Scientist: The target is a bacterial DNA-binding transcriptional regulator of the MarR family: MRKKQNLEPSHLKSHLKSHLGYHLRVVSNAVSHSFAGKLATLDVTVAEWVILREMYSYDTNTSPSVVAEITGLSRGAVSKLIDRLLNKGLVSRQEASEDRRYQEIKLTKEGLRLVPKLSLIADENDFAFFSLLSKSEKDELRKILVKLAETHKLNLNPIE

The starting design is a 63-residue minibinder: MEVTNELIRKFYAVLYSVLDGNEEAVTQLTAEELIAMRDYFREEGNPIMAGQAQKLLEALRAR

This is the structural model for those sequences.
């Protein structure tokens, strides 16, 4: 004979909390939400930041096709993001003598000035969430996450 | 020199102020502190922040 059973919220919450994925999602959502909010104060989205960071780190010139490959975004999504960055004056087009479908793009002077500020925001956001961990704990966590990403062949170009 | 959380917070605050146009803020850090932060970021694989630390060091030395 069953007297009383607590099946709905507490039972489900107990099972979800046993999953490592639940805990990863809680932290990841908080980190991502905080970061996006900070970038918005400079009128930049996370997707735009990823493009700007890659352009700053490697080449003065690139193309929408290279950006799509690095980011894993569709060419249509990259085209829209590039148009937004052009309209914001952060990126400019140059005619590519060899590219039948794409023109080269590069950071403007304003883009070059903005990226260090965005990178500071990214680093400070990560620091705010993880600085309570010891160096050893952070190194171990990084090693575990990298191992999972490599084993499952996830995106090998992390935002950083 | 040891890179503590306090030094990291100080570096971020100074860099933010300099990037907003207050170049005098660089004097809140010593050359030794800036070298330590540059080396810290290099070891972490963070060339953008390592470059910013180097630029601050050069600005400090030029004063």
């Amino acid at each position: 004979m069953r007297k009383k059973q607590n099946l709905e919220p507490s039972h489900l919450k107990s099972h979800l909390k046993s999953h490592l994925g639940y805990h990863l999602r809680v932290v990841s959502n908080a980190v991502s939400h905080s970061f996006a909010g900070k970038l918005a104060t400079l009128d930049v989205t996370v997707a735009e930041w990823v493009i700007l960071r890659e352009m700053y780190s490697y080449d003065t010139n690139t193309s929408p096709s290279v950006v799509a490959e690095i980011t894993g975004l569709s060419r249509g999504a990259v085209s829209k993001l590039i148009d937004r960055l052009l309209n914001k004056g952060l990126v400019s087009r140059q005619e590519a003598s060899e590219d039948r479908r794409y023109q080269e793009i590069k950071l403007t002077k304003e883009g070059l000035r903005l990226v260090p500020k965005l990178s500071l925001i990214a680093d400070e956001n990560d620091f705010a969430f993880f600085s309570l961990l010891s160096k050893s704990e952070k190194d171990e966590l990084r090693k575990i996450l990298v191992k999972l990403a490599e084993t499952h062949k996830l995106n090998l170009n992390p935002i950083e | 020199m040891e890179v503590t959380n306090e030094l990291i917070r100080k570096f971020y605050a100074v860099l933010y102020s300099v990037l907003d146009g207050n170049e005098e803020a660089v004097t809140q850090l010593t050359a030794e502190e800036l070298i330590a932060m540059r080396d810290y970021f290099r070891e972490e694989g963070n060339p953008i922040m390592a470059g910013q630390a180097q630029k601050l060091l050069e600005a400090l030395r030029a004063r």

Where do they meet?

Colleague: Mostly along a helical stretch of the target from P116 to F127. The binder's first helix lies against target K117, L120 and F127, and its fourth against target Y56, P116, S119 and L120. Binder E44, in the third helix, pairs with target R142. Nothing here is measured: every structure and effect on binding is a model's prediction.

Scientist: Suppose the binder carries R9K. Does it bind more poorly?

Colleague: Yes, it is predicted to. R9, in the first helix, rests against target F127, whereas the lysine variant cannot be placed with confidence. Lysine keeps the positive charge, so arginine's flat end may be what suits the aromatic ring.

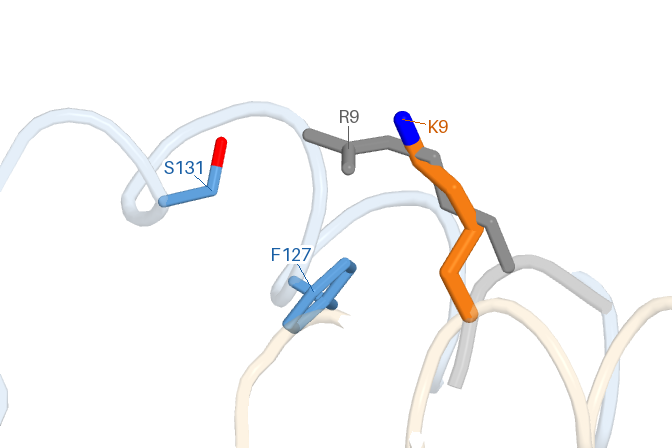
Binder edit R9K near target F127 and S131, with the old side chain gray, the new one orange and target residues blue. Dashes in these pictures mark polar contacts in a single prediction; a bond that most other predictions lack is treated as absent in the text.

Scientist: What is the impact of Y12R on binding strength?

Colleague: Predicted strength decreases. Y12 sits midway along the first helix and touches target L120, D123, E124 and F127. Arginine might seem a natural partner for those acids, but no reliable arrangement emerges to show how it would sit.

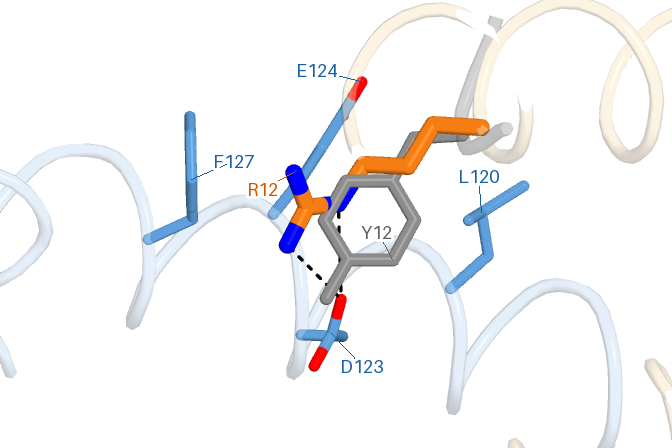
Binder edit Y12R with target L120, D123, E124 and F127.

Scientist: Would Y12N/M49F hurt the binder's grip?

Colleague: Yes, it is expected to weaken binding greatly. The tyrosine gives way to a short amide, while M49, which meets target S119 and L120 from the fourth helix, becomes a rigid ring. The variant's placement is uncertain, and neither edit can be blamed alone.

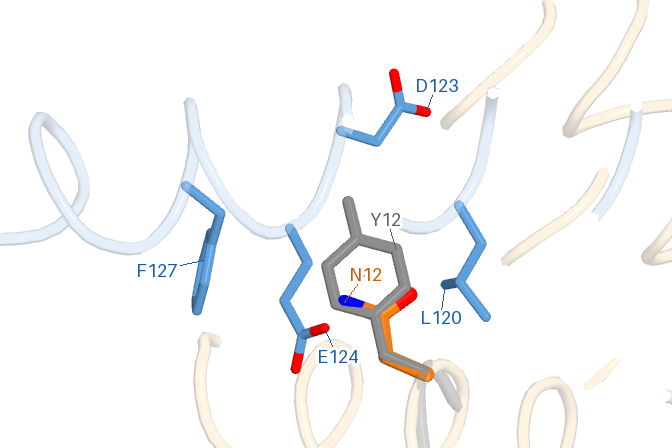
Binder edit Y12N, laid onto the earlier design's pose, with target L120, D123, E124 and F127.

Scientist: Is R9E/I48L a poorer binder than the current lead?

Colleague: Yes, far poorer in the prediction. One edit reverses the charge beside target F127. The other moves the branch point of a fourth-helix side chain that fits against target Y56 and S119. Either could matter, and there is no trustworthy structure to consult.

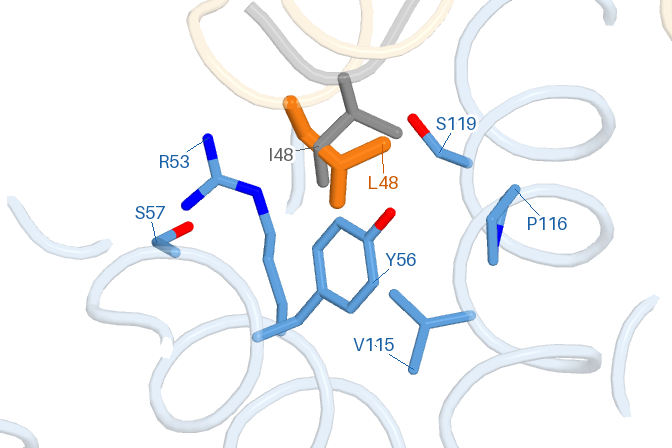
Binder edit I48L among target R53, Y56, S57, V115, P116 and S119.

Scientist: Suppose L15R/E44M is present. Does binding suffer?

Colleague: Yes, modelled binding is weaker, so the starting design remains the current lead. Arginine at first-helix position 15 still touches target L120, but brings a charge to a greasy contact. Methionine at 44 lies against target R142 without the old salt bridge. Binder D20 also loses its bridge to target K117. New contacts from binder N5 to target K138 and binder M49 to target D123 apparently do not compensate.

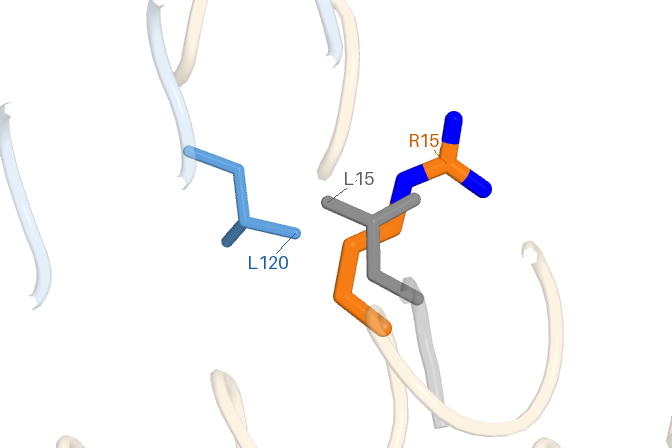
Binder edit L15R beside target L120.

Scientist: How does Y12Q affect binding strength?

Colleague: Computed strength increases greatly, and this becomes the current lead. Glutamine keeps the tyrosine's contacts with target L120 and E124 and gives up those with D123 and F127. A neutral polar side chain of medium length may fit this partly acidic surface better than bulky tyrosine or long arginine. Asparagine could be too short, though its round includes another edit.

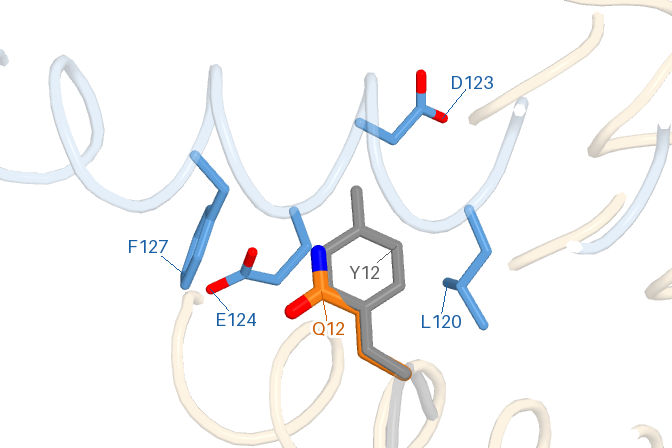
Binder edit Y12Q with target L120, D123, E124 and F127.

Scientist: With Q12 carried forward, would I48V hurt the grip?

Colleague: Yes, predicted binding weakens sharply. Valine still meets target Y56 and S119, but is a carbon smaller and probably fills the space less well. Elsewhere, binder Y16 loses a contact with target I121 that the current lead has.

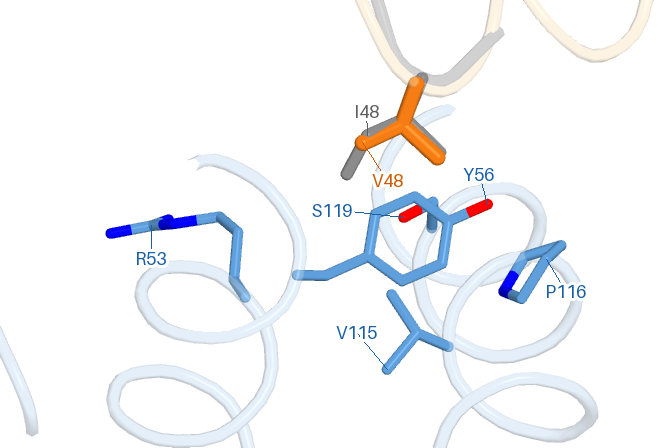
Binder edit I48V among target R53, Y56, V115, P116 and S119.

Scientist: Is R9Q a poorer binder than the current lead?

Colleague: Yes, it is modelled as poorer. Glutamine still reaches target F127, although binder Y16 again parts from target I121. Taken with the lysine result, this suggests that arginine's broad, charged end offers the ring something that neither an amide nor charge alone supplies.

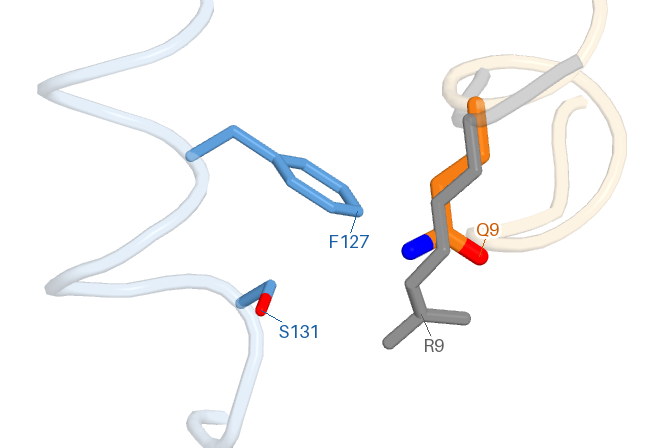
Binder edit R9Q near target F127 and S131.

Scientist: Suppose the binder has F41H/I48M. Is it a poorer binder?

Colleague: Yes, much poorer, according to the prediction. Histidine at 41, in the third helix, only grazes target D123, as phenylalanine does. Methionine at 48 stays against target Y56 and S119. Binder E44 gains a salt bridge to target K135, while binder Q52 leaves target P116. Losing isoleucine's shape would fit the other results at 48, but this round does not isolate it.

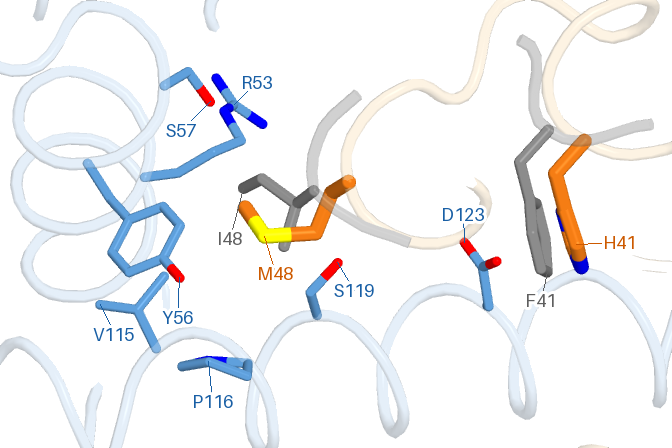
Binder edits F41H/I48M with target R53, Y56, S57, V115, P116, S119 and D123.

Scientist: What does N5H do to binding strength?

Colleague: Predicted strength falls steeply. N5, early in the first helix, touches target F127 and hydrogen-bonds to the backbone of target S131. Histidine also touches F127 and bonds to S131, but the contacts along the helix rearrange. Binder R9, L15 and Y16 lose target F127, L120 and I121 respectively, while binder F11, Y16 and D20 pick up target L120, K117 and R113. The larger ring may push the helix into a less favorable position.

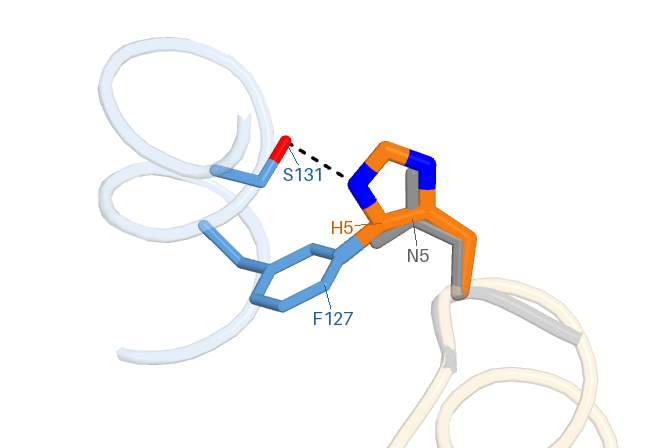
Binder edit N5H near target F127 and S131, with the old binder laid onto the new pose.

Scientist: Would N5D/S17E loosen the binder's hold?

Colleague: Yes, it is expected to. Aspartate stays against target F127 but loses the hydrogen bond to the S131 backbone, plausibly because it lacks asparagine's donor group. Binder position 17, also in the first helix, makes no lasting contact either way, though its added charge could contribute.

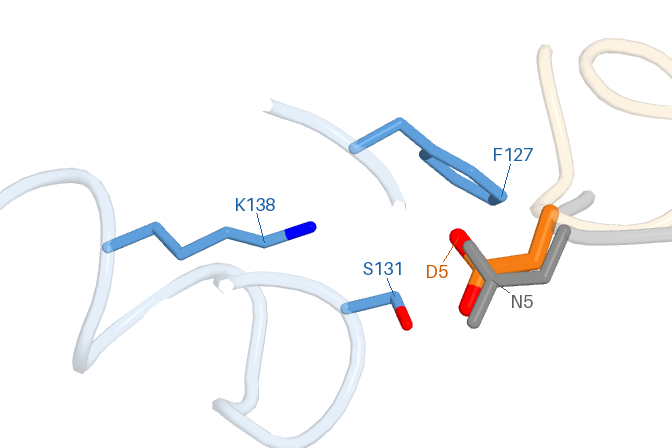
Binder edit N5D with target F127, S131 and K138.

Scientist: Does L19A bind more poorly than the current lead?

Colleague: Yes, far more poorly in the model. In the current lead, L19 covers target P116 and K117 from the far end of the first helix. The alanine variant has no dependable placement, and a methyl group is probably too small to reach the proline ring and the lysine's hydrocarbon stem.

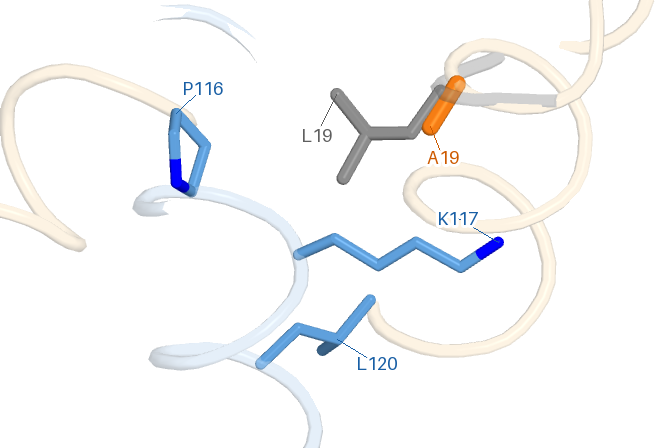
Binder edit L19A, laid onto the earlier design's pose, with target P116, K117 and L120.

Scientist: Suppose M49I is present. Does the binder get worse?

Colleague: Yes, its predicted binding is much worse. Isoleucine keeps methionine's contacts with target S119 and L120 and adds P116, and other contacts form nearby. At the opposite end of the site, however, binder I8 and R9 come off target F127, and binder N5 loses its bond to target S131. A side chain branched close to the backbone may tilt the binder.

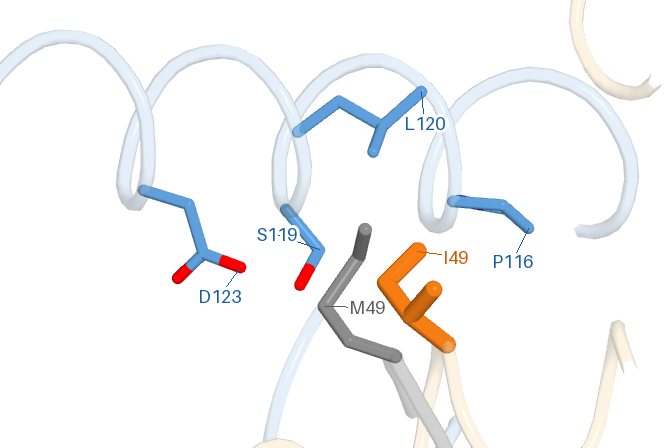
Binder edit M49I with target P116, S119, L120 and D123.

Scientist: And the impact of M49A?

Colleague: Computed binding strength drops a long way. Alanine hardly reaches target S119 and L120. Binder F41 now touches target L120, among other new contacts, but the same links to target F127 and S131 disappear. Since both a branched and a small replacement do this, methionine's long, flexible chain may be what seats the binder across the whole site.

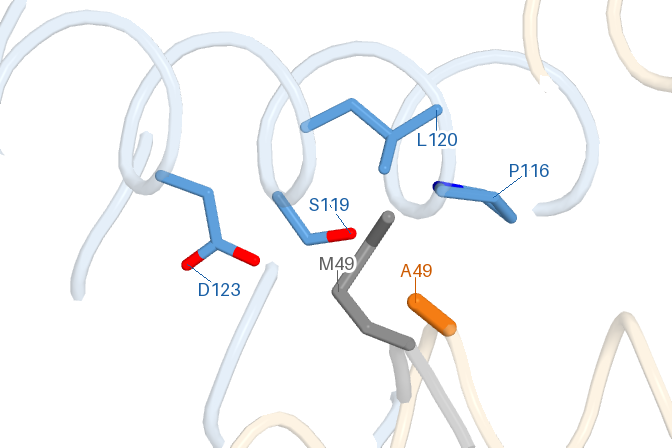
Binder edit M49A with target P116, S119, L120 and D123.

Scientist: Would S17Q/D20N hurt the grip?

Colleague: No, it is predicted to improve it, and both edits join the current lead. Position 17 still has no stable partner, and N20 only brushes target K117, where D20 forms a salt bridge. Around target D123, binder Q12 gains a hydrogen bond and binder F41 and M49 make contact, while binder N46 loses its bond. Binder Y16 also leaves target I121. The rearrangement at D123 may outweigh the losses, but neither edit can take the credit alone.

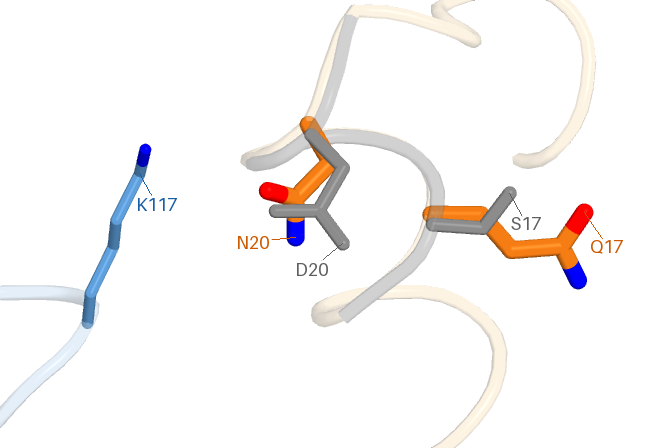
Binder edits S17Q/D20N with target K117.

Scientist: Is L19F/Q52H a poorer binder than that lead?

Colleague: Yes, the prediction makes it far poorer. L19 and the fourth helix's Q52 both lie against target P116, and L19 also meets K117. Rings at both positions might crowd that spot, but without a reliable structure for the variant this is only a guess.

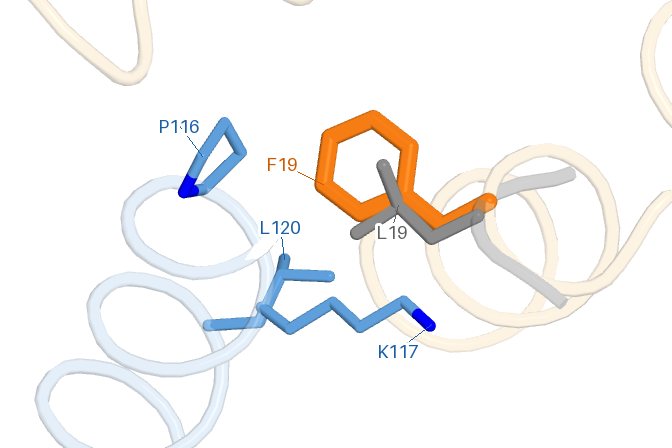
Binder edit L19F near target P116, K117 and L120.

Scientist: Suppose the edit is I8L. Is binding poorer?

Colleague: Yes, it is computed to be. Both side chains sit against target F127 from the first helix, and they are equal in size and similarly greasy. The contacts do not explain the difference.

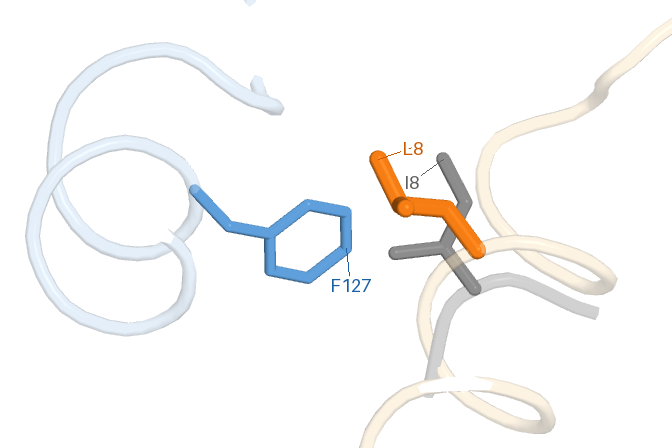
Binder edit I8L beside target F127.

Scientist: What effect does F41Y have on binding strength?

Colleague: Predicted strength increases, and the edit is kept. Phenylalanine rests against target D123; tyrosine preserves that contact and adds a hydrogen bond to it. The hydroxyl is the only chemical difference, so giving the aspartate a polar partner is the likely reason.

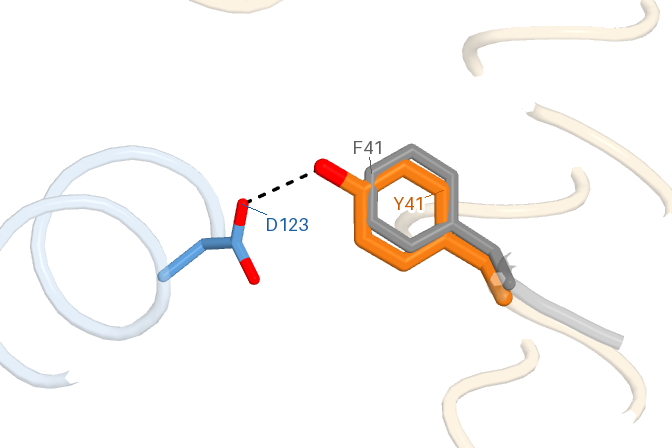
Binder edit F41Y beside target D123.

Scientist: Which design is best overall?

Colleague: The one carrying Y12Q/S17Q/D20N/F41Y, which is predicted to bind far better than the start and has a confidently modelled interface: MEVTNELIRKFQAVLYQVLNGNEEAVTQLTAEELIAMRDYYREEGNPIMAGQAQKLLEALRAR

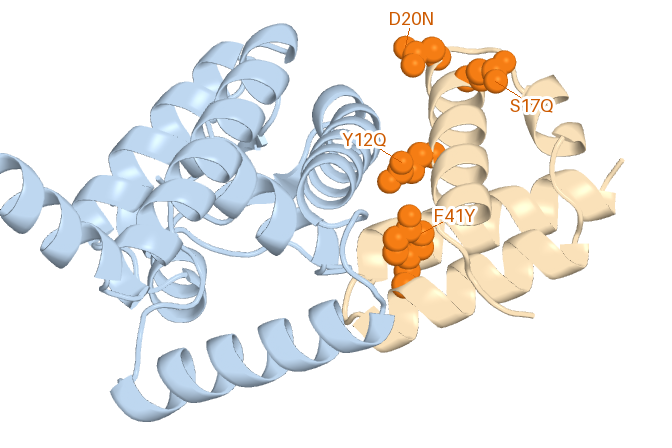
The whole final complex, with the target pale blue, the binder pale orange and the side chains that differ from the start as orange spheres.

Scientist: What does this target want from a binder?

Colleague: The predictions favor closely fitted hydrophobic side chains around neutral hydrogen-bond donors. The donors are binder Q12 and Y41, both directed at target D123. The hydrophobic set is binder I8 on target F127, L15 on L120, L19 on P116 and K117, I48 on the target's R53, Y56 and S119, and M49 across S119, L120 and D123. At one end, binder N5 bonds to the backbone of target S131 and binder R9 lies against F127. Binder E44 retains its salt bridge to target R142, while binder Q17 and N20 are favored as a pair despite giving one up.

The predictions argue against shrinking binder positions 19, 48 or 49, putting arginine at 12, or replacing N5. Even mild swaps such as I8L, R9K, I48V and M49I lower expected binding, so exact length and branching appear to matter as well as the general kind of side chain.